# Antibody variants against an MmcQ-like protein

Target, an MmcQ-like protein from Alphaproteobacteria: MDRDAVKTICEVLPGAEVSDPFGGGHDVWKVGGKIFAIVGAMDQGVSVKTADVDFAAMMIEAGDAIKAPYLHRSWVLLPWSAPDALIRDRIEISYDIIRGGLTKKARAALPPRG

Starting antibody Fv, numbered sequentially along each chain: VH: QVQLQESGPGLVKPSETLSLTCTVSGFSLEDAILHWVRQAPGKGLEWLGVIFLNGLKDYNTPFTSRLTISVDTSKNQFSLKLSSVTAADTAVYYCARSRLEPIDHWGQGTLVTVSS VL: EIVLTQSPDFQSVTPKEKVTITCRASQSVLNLLHWYQQKPDQSPKLLIKHGTTLVSGIPSRFSGSGSGTDFTLTINSLEAEDAATYYCQQMYELPLTFGQGTKLEIK

The two are predicted to dock like this:
């Protein structure tokens, strides 16, 4: 998995947008103005939101992810060496977590979840 | 032009609440990670807490019961409240920004003295 | 909590000398270690990011090296304006922590 493959996954998610608000070569993926995935400038993998701190800790302990630096402890970094199916699934789960946490008004402004 | 500016009372009585406001310009609060850091006179830098992207917060362990950090995007402000202050809380307080990492911009700092 | 230990705590130096400041982390922080300069009565200023990357606008006499647990800040030809306290800071895990600082004075 690489940055371009993540782009392919994220581009088809309804209302997903990418930018680099930090200017350092980051791909920052948002839905409804909220971040759901980041490919960092050091290109080590993709950071995604998990359900909670305990779930993130479980993934790290199992060796499926590593700590997402400088992000909240409910986020993990999936290194490019992780299985492609795991990365794809976790990007989509993160998108659904963030989309589900939007206000009803913000979510209604997005294309439907297909 | 990224700017951060701390404001608030320079003198706070023991047991009261220290309240500071950081007014920001030149960047979107939604795209920034915002920190409070303090420095006691003649001492080193001490990280107090953070508001992450998407509004999640975390505080340094000694401050979890006394510290509240908040954001008002309509006013371009983020704020610190530290309750039950003592003389040990006398310090210069800085607000600071990171986009993701590192912390790349700091306010000028404001001295808060806790004294009777 | 990751402890950053700087050495030395204080150094009095003559202009044009080479200065080396070390920072040792209690566990690996990968390359997520940053160096700050704080002049008297001023806020900190970012010098080096990711252990080795010179920030735009910082003079080339400053350099950083290292990764993992052992990091070094070098000033190759000290100038009078470099009199300051220098801090390393890790952003690998919460709580974010700083080294205790290294104060440089001009002799």
């Amino acid at each position: 998995m690489d940055r371009d493959a993540v782009k392919t996954i994220c581009e088809v998610l309804p209302g997903a947008e990418v930018s680099d608000p930090f200017g350092g070569g980051h791909d920052v993926w948002k839905v409804g103005g909220k971040i759901f995935a980041i490919v960092g400038a050091m290109d080590q993998g993709v950071s995604v939101k998990t359900a909670d701190v305990d779930f993130a800790a479980m993934m790290i302990e199992a060796g499926d992810a590593i700590k997402a630096p400088y992000l909240h402890r409910s986020w993990v970094l999936l290194p490019w060496s992780a299985p492609d199916a795991l990365i794809r699934d976790r990007i989509e789960i993160s998108y659904d977590i963030i989309r589900g946490g939007l206000t009803k008004k913000a979510r209604a402004a997005l294309p439907p979840r297909g | 032009q990224v700017q951060l500016q701390e404001s608030g009372p320079g003198l706070v009585k023991p047991s009261e609440t220290l309240s500071l406001t950081c007014t920001v310009s030149g960047f979107s609060l939604e795209d920034a990670i915002l920190h409070w850091v303090r420095q006691a006179p003649g001492k080193g830098l001490e990280w107090l807490g953070v508001i992450f992207l998407n509004g999640l917060k975390d505080y340094n362990t000694p401050f979890t019961s006394r510290l509240t950090i908040s954001v008002d995007t309509s006013k371009n402000q983020f704020s610190l409240k530290l309750s039950s202050v003592t003389a040990a809380d006398t310090a210069v307080y800085y607000c600071a920004r990171s986009r993701l990492e590192p912390i790349d911009h700091w306010g000028q700092g404001t001295l808060v003295t806790v004294s009777s | 909590e990751i402890v950053l230990t700087q050495s030395p705590d204080f150094q009095s130096v003559t202009p044009k000398e080479k200065v080396t400041i070390t920072c040792r982390a209690s566990q690996s922080v990968l390359n997520l270690l940053h160096w700050y300069q704080q002049k008297p009565d001023q806020s900190p200023k970012l010098l080096i990011k990711h252990g080795t990357t010179l920030v735009s606008g910082i003079p080339s006499r400053f350099s950083g090296s290292g990764s993992g647990t052992d990091f070094t800040l070098t000033i190759n030809s000290l100038e009078a304006e470099d009199a300051a306290t220098y801090y390393c800071q890790q952003m690998y895990e919460l709580p974010l922590t700083f080294g205790q600082g290294t104060k440089l004075e001009i002799k």

All structures are computer models, and all binding effects are predicted from them rather than measured.

## 1. Heavy-chain Leu56

In CDR-H2, Leu56 rests against target Lys49 and His72. What does glutamate in place of Leu56 do?

Result: The modelled interface improves greatly, and the replacement is carried forward. Glu56 keeps both contacts, adding a salt bridge to target Lys49 and hydrogen bonds to target Ser74 and Trp75. Its carboxylate probably satisfies polar partners that leucine cannot.

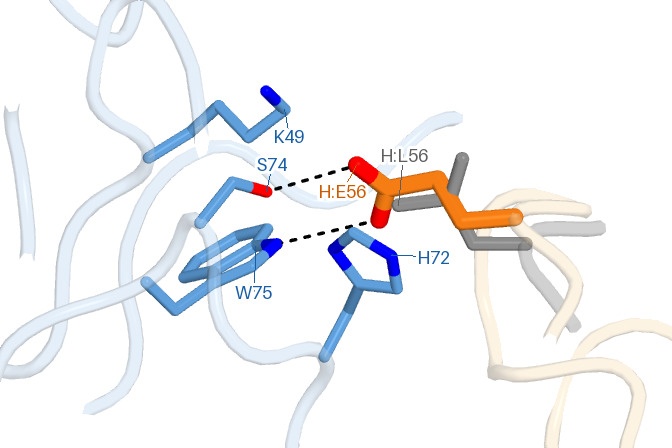
Glutamate (orange) in place of heavy-chain Leu56 (gray), with target Lys49, His72, Ser74 and Trp75 (blue). The close-ups each come from a single predicted structure, whose polar contacts are dashed; only those that persist from model to model count as bonds in the text.

## 2. Heavy-chain Ile33

Ile33 of CDR-H1 only grazes target Tyr70. How does methionine in place of Ile33 fare?

Result: Predicted binding is reduced. Methionine gains no firmer contact, while heavy-chain Glu56 loses its hydrogen bond to target Trp75. The longer side chain may disturb its neighbours.

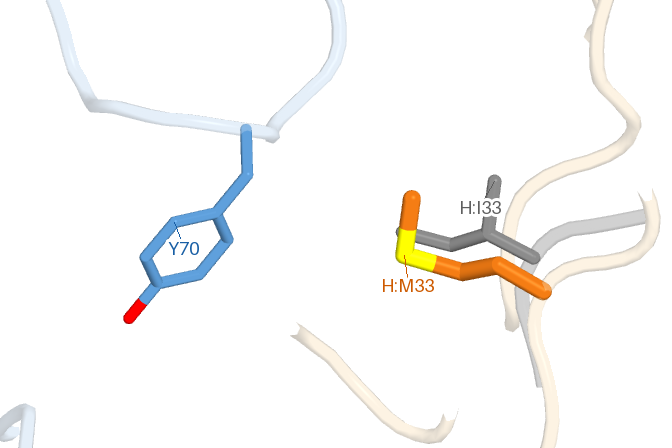
Methionine in place of heavy-chain Ile33, with target Tyr70.

## 3. Light-chain Glu93

Glu93 of CDR-L3 has only marginal contact with target Lys67 here. What follows from arginine in place of Glu93?

Result: The mutant scores below the best design so far. Contacts do not change, but repulsion between arginine and the target lysine is a plausible cause.

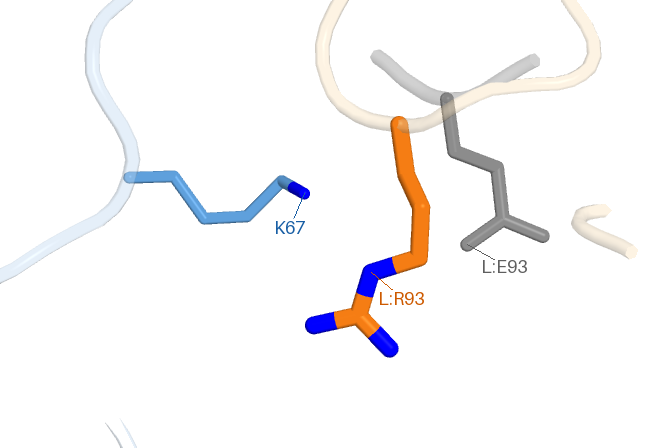
Arginine in place of light-chain Glu93, with target Lys67.

## 4. Heavy-chain Ile33

Ile33 lies just within reach of target Tyr70. What happens with glutamate in place of Ile33?

Result: The modelled interface deteriorates. Glu33 finds no lasting target partner, so it may leave an unpaired charge at a site suited to a nonpolar residue.

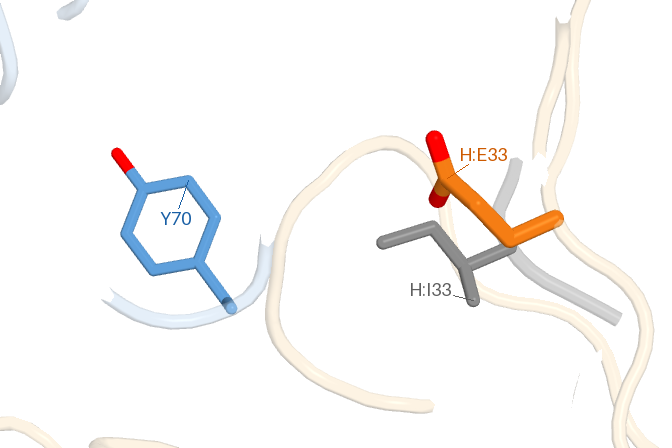
Glutamate in place of heavy-chain Ile33, with target Tyr70.

## 5. Heavy-chain Asp31

In CDR-H1, Asp31 touches target Pro21 and forms a salt bridge with target Lys30. How does serine in place of Asp31 compare?

Result: The replacement is predicted to diminish binding. Serine merely brushes target Pro21 and Phe22, and the lost charge pair is the likely cost.

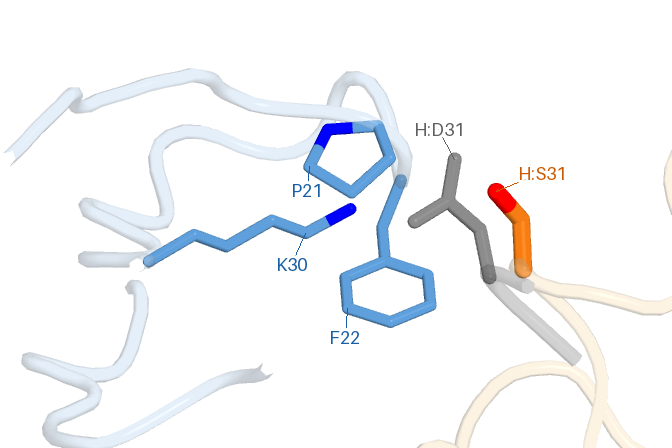
Serine in place of heavy-chain Asp31, with target Pro21, Phe22 and Lys30.

## 6. Heavy-chain Lys57

Lys57 of CDR-H2 scarcely contacts target His72. What is the effect of serine in place of Lys57?

Result: Predicted binding is sharply reduced. Serine's contact is equally faint, although adjacent Glu56 stops packing against target Lys49 and CDR-H3 contacts rearrange. Direct contacts do not explain so large a drop; the lysine may support the loop's shape.

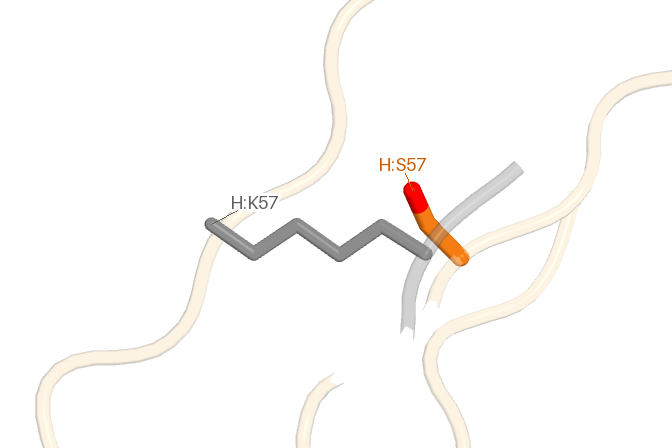
Serine in place of heavy-chain Lys57, with no target residue near enough to draw.

## 7. Heavy-chain Phe52

Phe52 of CDR-H2 nestles against target Tyr70, Leu71 and His72. What does glutamine in place of Phe52 do?

Result: The replacement is computed to be unfavorable. Glutamine retains target Leu71 and His72 but loses Tyr70, suggesting that the broad aromatic ring helps span all three.

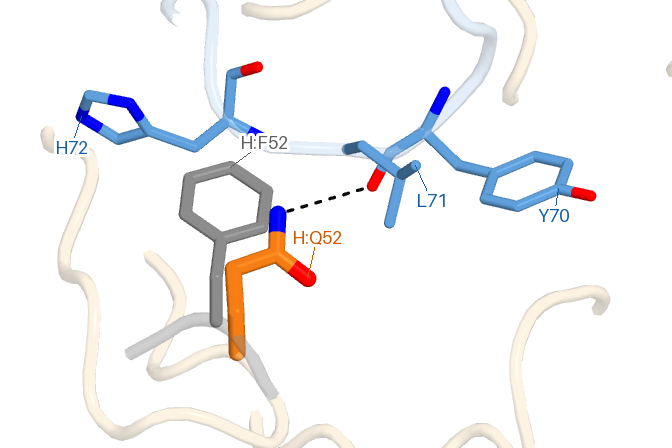
Glutamine in place of heavy-chain Phe52, with target Tyr70, Leu71 and His72.

## 8. Heavy-chain Arg99

In CDR-H3, Arg99 lies against target Phe22 and hydrogen-bonds to the backbone of target Pro21. How does alanine in place of Arg99 fare?

Result: This mutant scores below the best design so far. Alanine still touches target Phe22, but its methyl group cannot form the hydrogen bond, which may account for the decline.

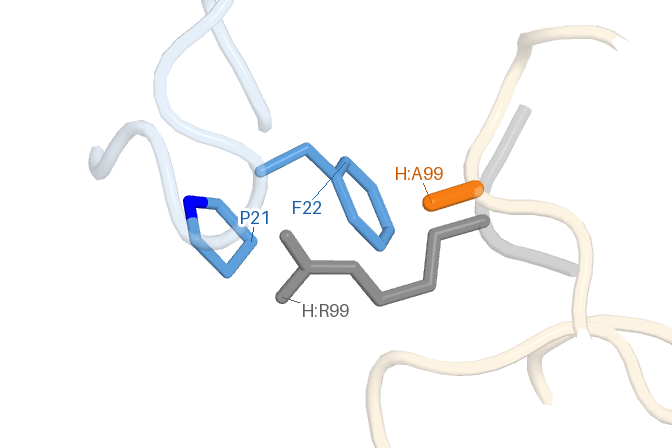
Alanine in place of heavy-chain Arg99, with target Pro21 and Phe22.

## 9. Heavy-chain Asn54

Asn54 of CDR-H2 contacts target Lys34 and Ile35, hydrogen-bonding to the latter's backbone. What happens with tryptophan in place of Asn54?

Result: The modelled interface deteriorates severely. Tryptophan meets target Ile35, Leu71 and Trp75, the antibody shifts on the target, and heavy-chain Glu56 loses its hydrogen bond to target Trp75. The indole is probably too bulky here.

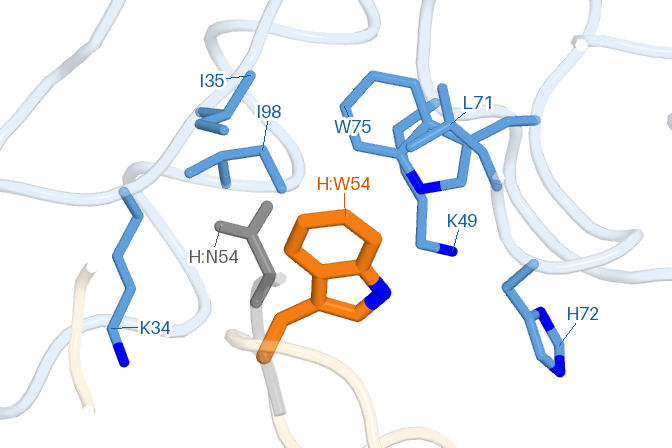
Tryptophan in place of heavy-chain Asn54, with target residues including Lys34, Ile35, Leu71 and Trp75.

## 10. Heavy-chain Arg99

Arg99 engages target Phe22 and the backbone of target Pro21. What follows from tyrosine in place of Arg99?

Result: Predicted binding is reduced. Tyrosine packs against both residues but, like alanine, lacks the backbone hydrogen bond. Bulk apparently cannot substitute for arginine's charged, hydrogen-donating tip.

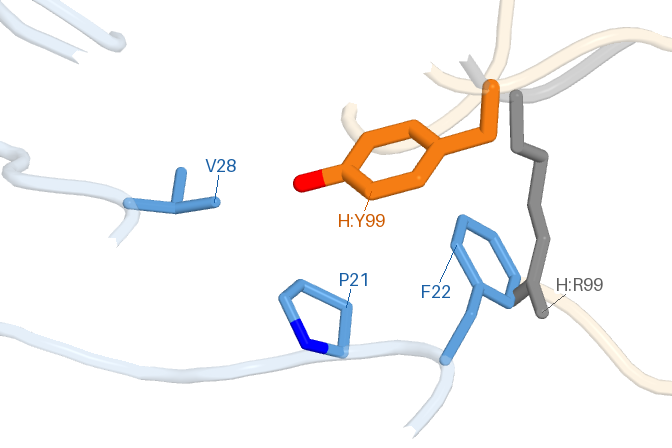
Tyrosine in place of heavy-chain Arg99, with target Pro21, Phe22 and Val28.

## 11. Light-chain Leu94

In CDR-L3, Leu94 leans on target Arg73. How does threonine in place of Leu94 compare?

Result: The replacement is predicted to boost binding and is carried forward. Threonine hydrogen-bonds to target Arg73, and a polar residue probably suits this charged neighbour better than leucine does.

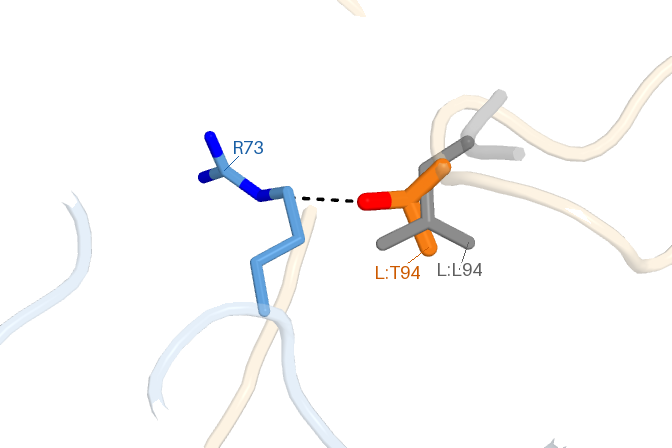
Threonine in place of light-chain Leu94, with target Arg73.

## 12. Light-chain Thr94

Thr94 now shares a hydrogen bond with target Arg73. What does glutamate in place of Thr94 do?

Result: Predicted binding is essentially unchanged, so threonine stays. Glutamate rests against target Arg73 without forming a salt bridge. Polarity may matter more here than any particular bond.

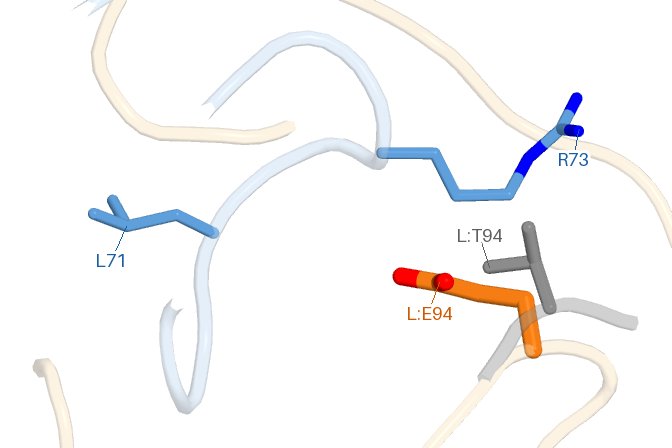
Glutamate in place of light-chain Thr94, with target Leu71 and Arg73.

## 13. Heavy-chain Glu101

Glu101 of CDR-H3 only skims target Tyr70. What is the effect of glycine in place of Glu101?

Result: The mutant scores above the best design so far and takes its place. Contact with target Tyr70 stays faint, and no new contact explains the gain. Glycine may remove an unpaired charge or let the loop relax.

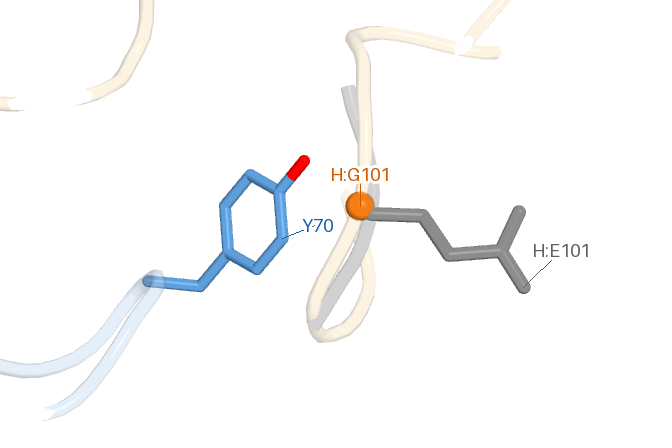
Glycine in place of heavy-chain Glu101, with target Tyr70.

## 14. Heavy-chain Asn54

Asn54 touches target Lys34 and Ile35 and hydrogen-bonds to the Ile35 backbone. How does isoleucine in place of Asn54 fare?

Result: The mutant scores about level with the best design so far, and asparagine stays. Packing against target Ile35, Lys49 and Trp75 may offset the lost hydrogen bond, without the bulk of tryptophan.

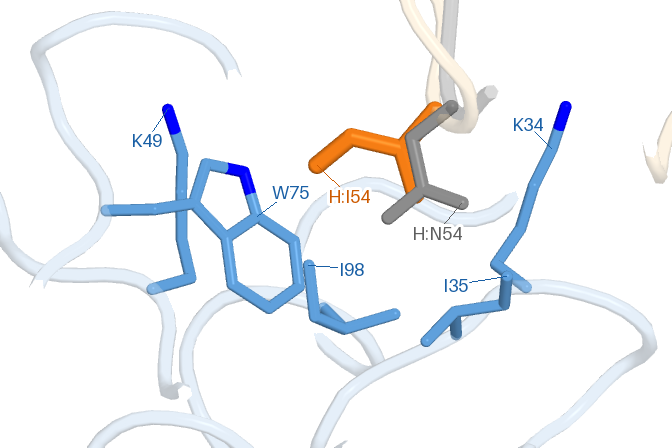
Isoleucine in place of heavy-chain Asn54, with target residues including Lys34, Ile35, Lys49 and Trp75.

## 15. Heavy-chain Phe52

Phe52 spans target Tyr70, Leu71 and His72. What happens with isoleucine in place of Phe52?

Result: The modelled interface deteriorates. Like glutamine, isoleucine holds target Leu71 and His72 but misses Tyr70. Hydrophobicity alone seems insufficient without the ring's shape and reach.

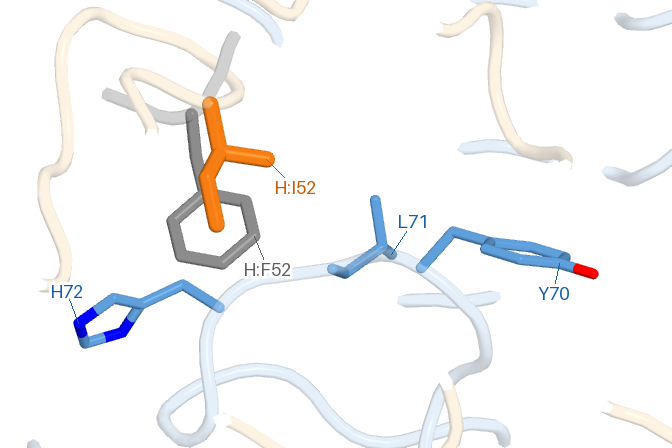
Isoleucine in place of heavy-chain Phe52, with target Tyr70, Leu71 and His72.

## 16. Heavy-chain Ile33

Ile33 makes glancing contact with target Tyr70. What follows from leucine in place of Ile33?

Result: Predicted binding is about unchanged, and isoleucine stays. Leucine's contact is just as light. Given the methionine and glutamate mutants, this site seems to prefer a branched, nonpolar side chain.

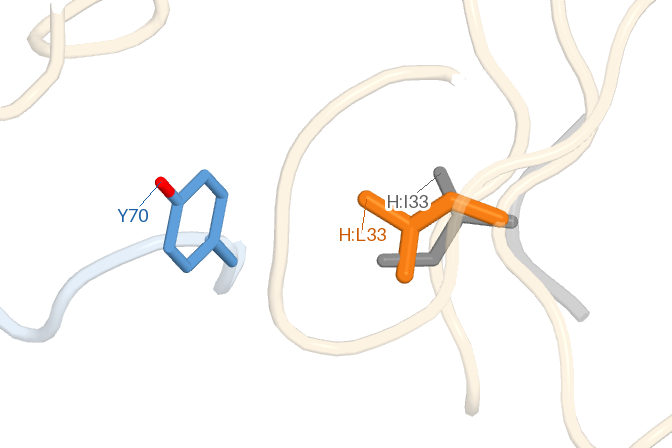
Leucine in place of heavy-chain Ile33, with target Tyr70.

## The best design overall

The best design has glutamate in place of heavy-chain Leu56, glycine in place of heavy-chain Glu101 and threonine in place of light-chain Leu94. It scores far above the start, and its interface is predicted with confidence.

Its sequence: VH: QVQLQESGPGLVKPSETLSLTCTVSGFSLEDAILHWVRQAPGKGLEWLGVIFLNGEKDYNTPFTSRLTISVDTSKNQFSLKLSSVTAADTAVYYCARSRLGPIDHWGQGTLVTVSS VL: EIVLTQSPDFQSVTPKEKVTITCRASQSVLNLLHWYQQKPDQSPKLLIKHGTTLVSGIPSRFSGSGSGTDFTLTINSLEAEDAATYYCQQMYETPLTFGQGTKLEIK

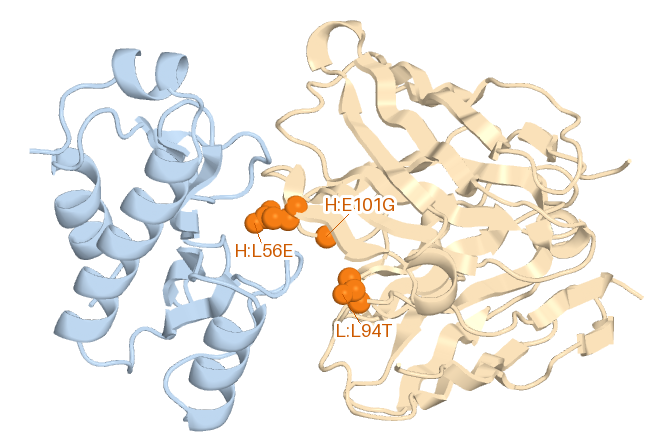
The final complex, with the target pale blue, the antibody pale orange and side chains that differ from the start as orange spheres.

## What this target wants

The predictions favor acidic or polar residues facing the target's positive charges. Heavy-chain Glu56, paired with target Lys49, brings the largest gain. Salt bridges also join heavy-chain Asp31 to target Lys30, heavy-chain Asp58 to target Arg73, and light-chain Glu93 to target Lys67. At light-chain position 94, threonine and glutamate serve about equally.

Against target Tyr70, Leu71 and His72, the models favor the aromatic ring of heavy-chain Phe52. Nonpolar heavy-chain Leu53 and Leu100 cover target Phe22, while light-chain His34 and His50 hydrogen-bond to target Tyr70, though no mutant tests these four. Arginine is preferred at heavy-chain position 99, even though its backbone hydrogen bond is absent from the final model.

Elsewhere in the heavy chain, the predictions favor a branched nonpolar residue at 33, a medium-sized one at 54, lysine over serine at 57 and glycine over glutamate at 101. They weigh against tryptophan's bulk at heavy-chain 54, a positive charge at light-chain 93, and removing the heavy chain's acid at 31 or ring at 52.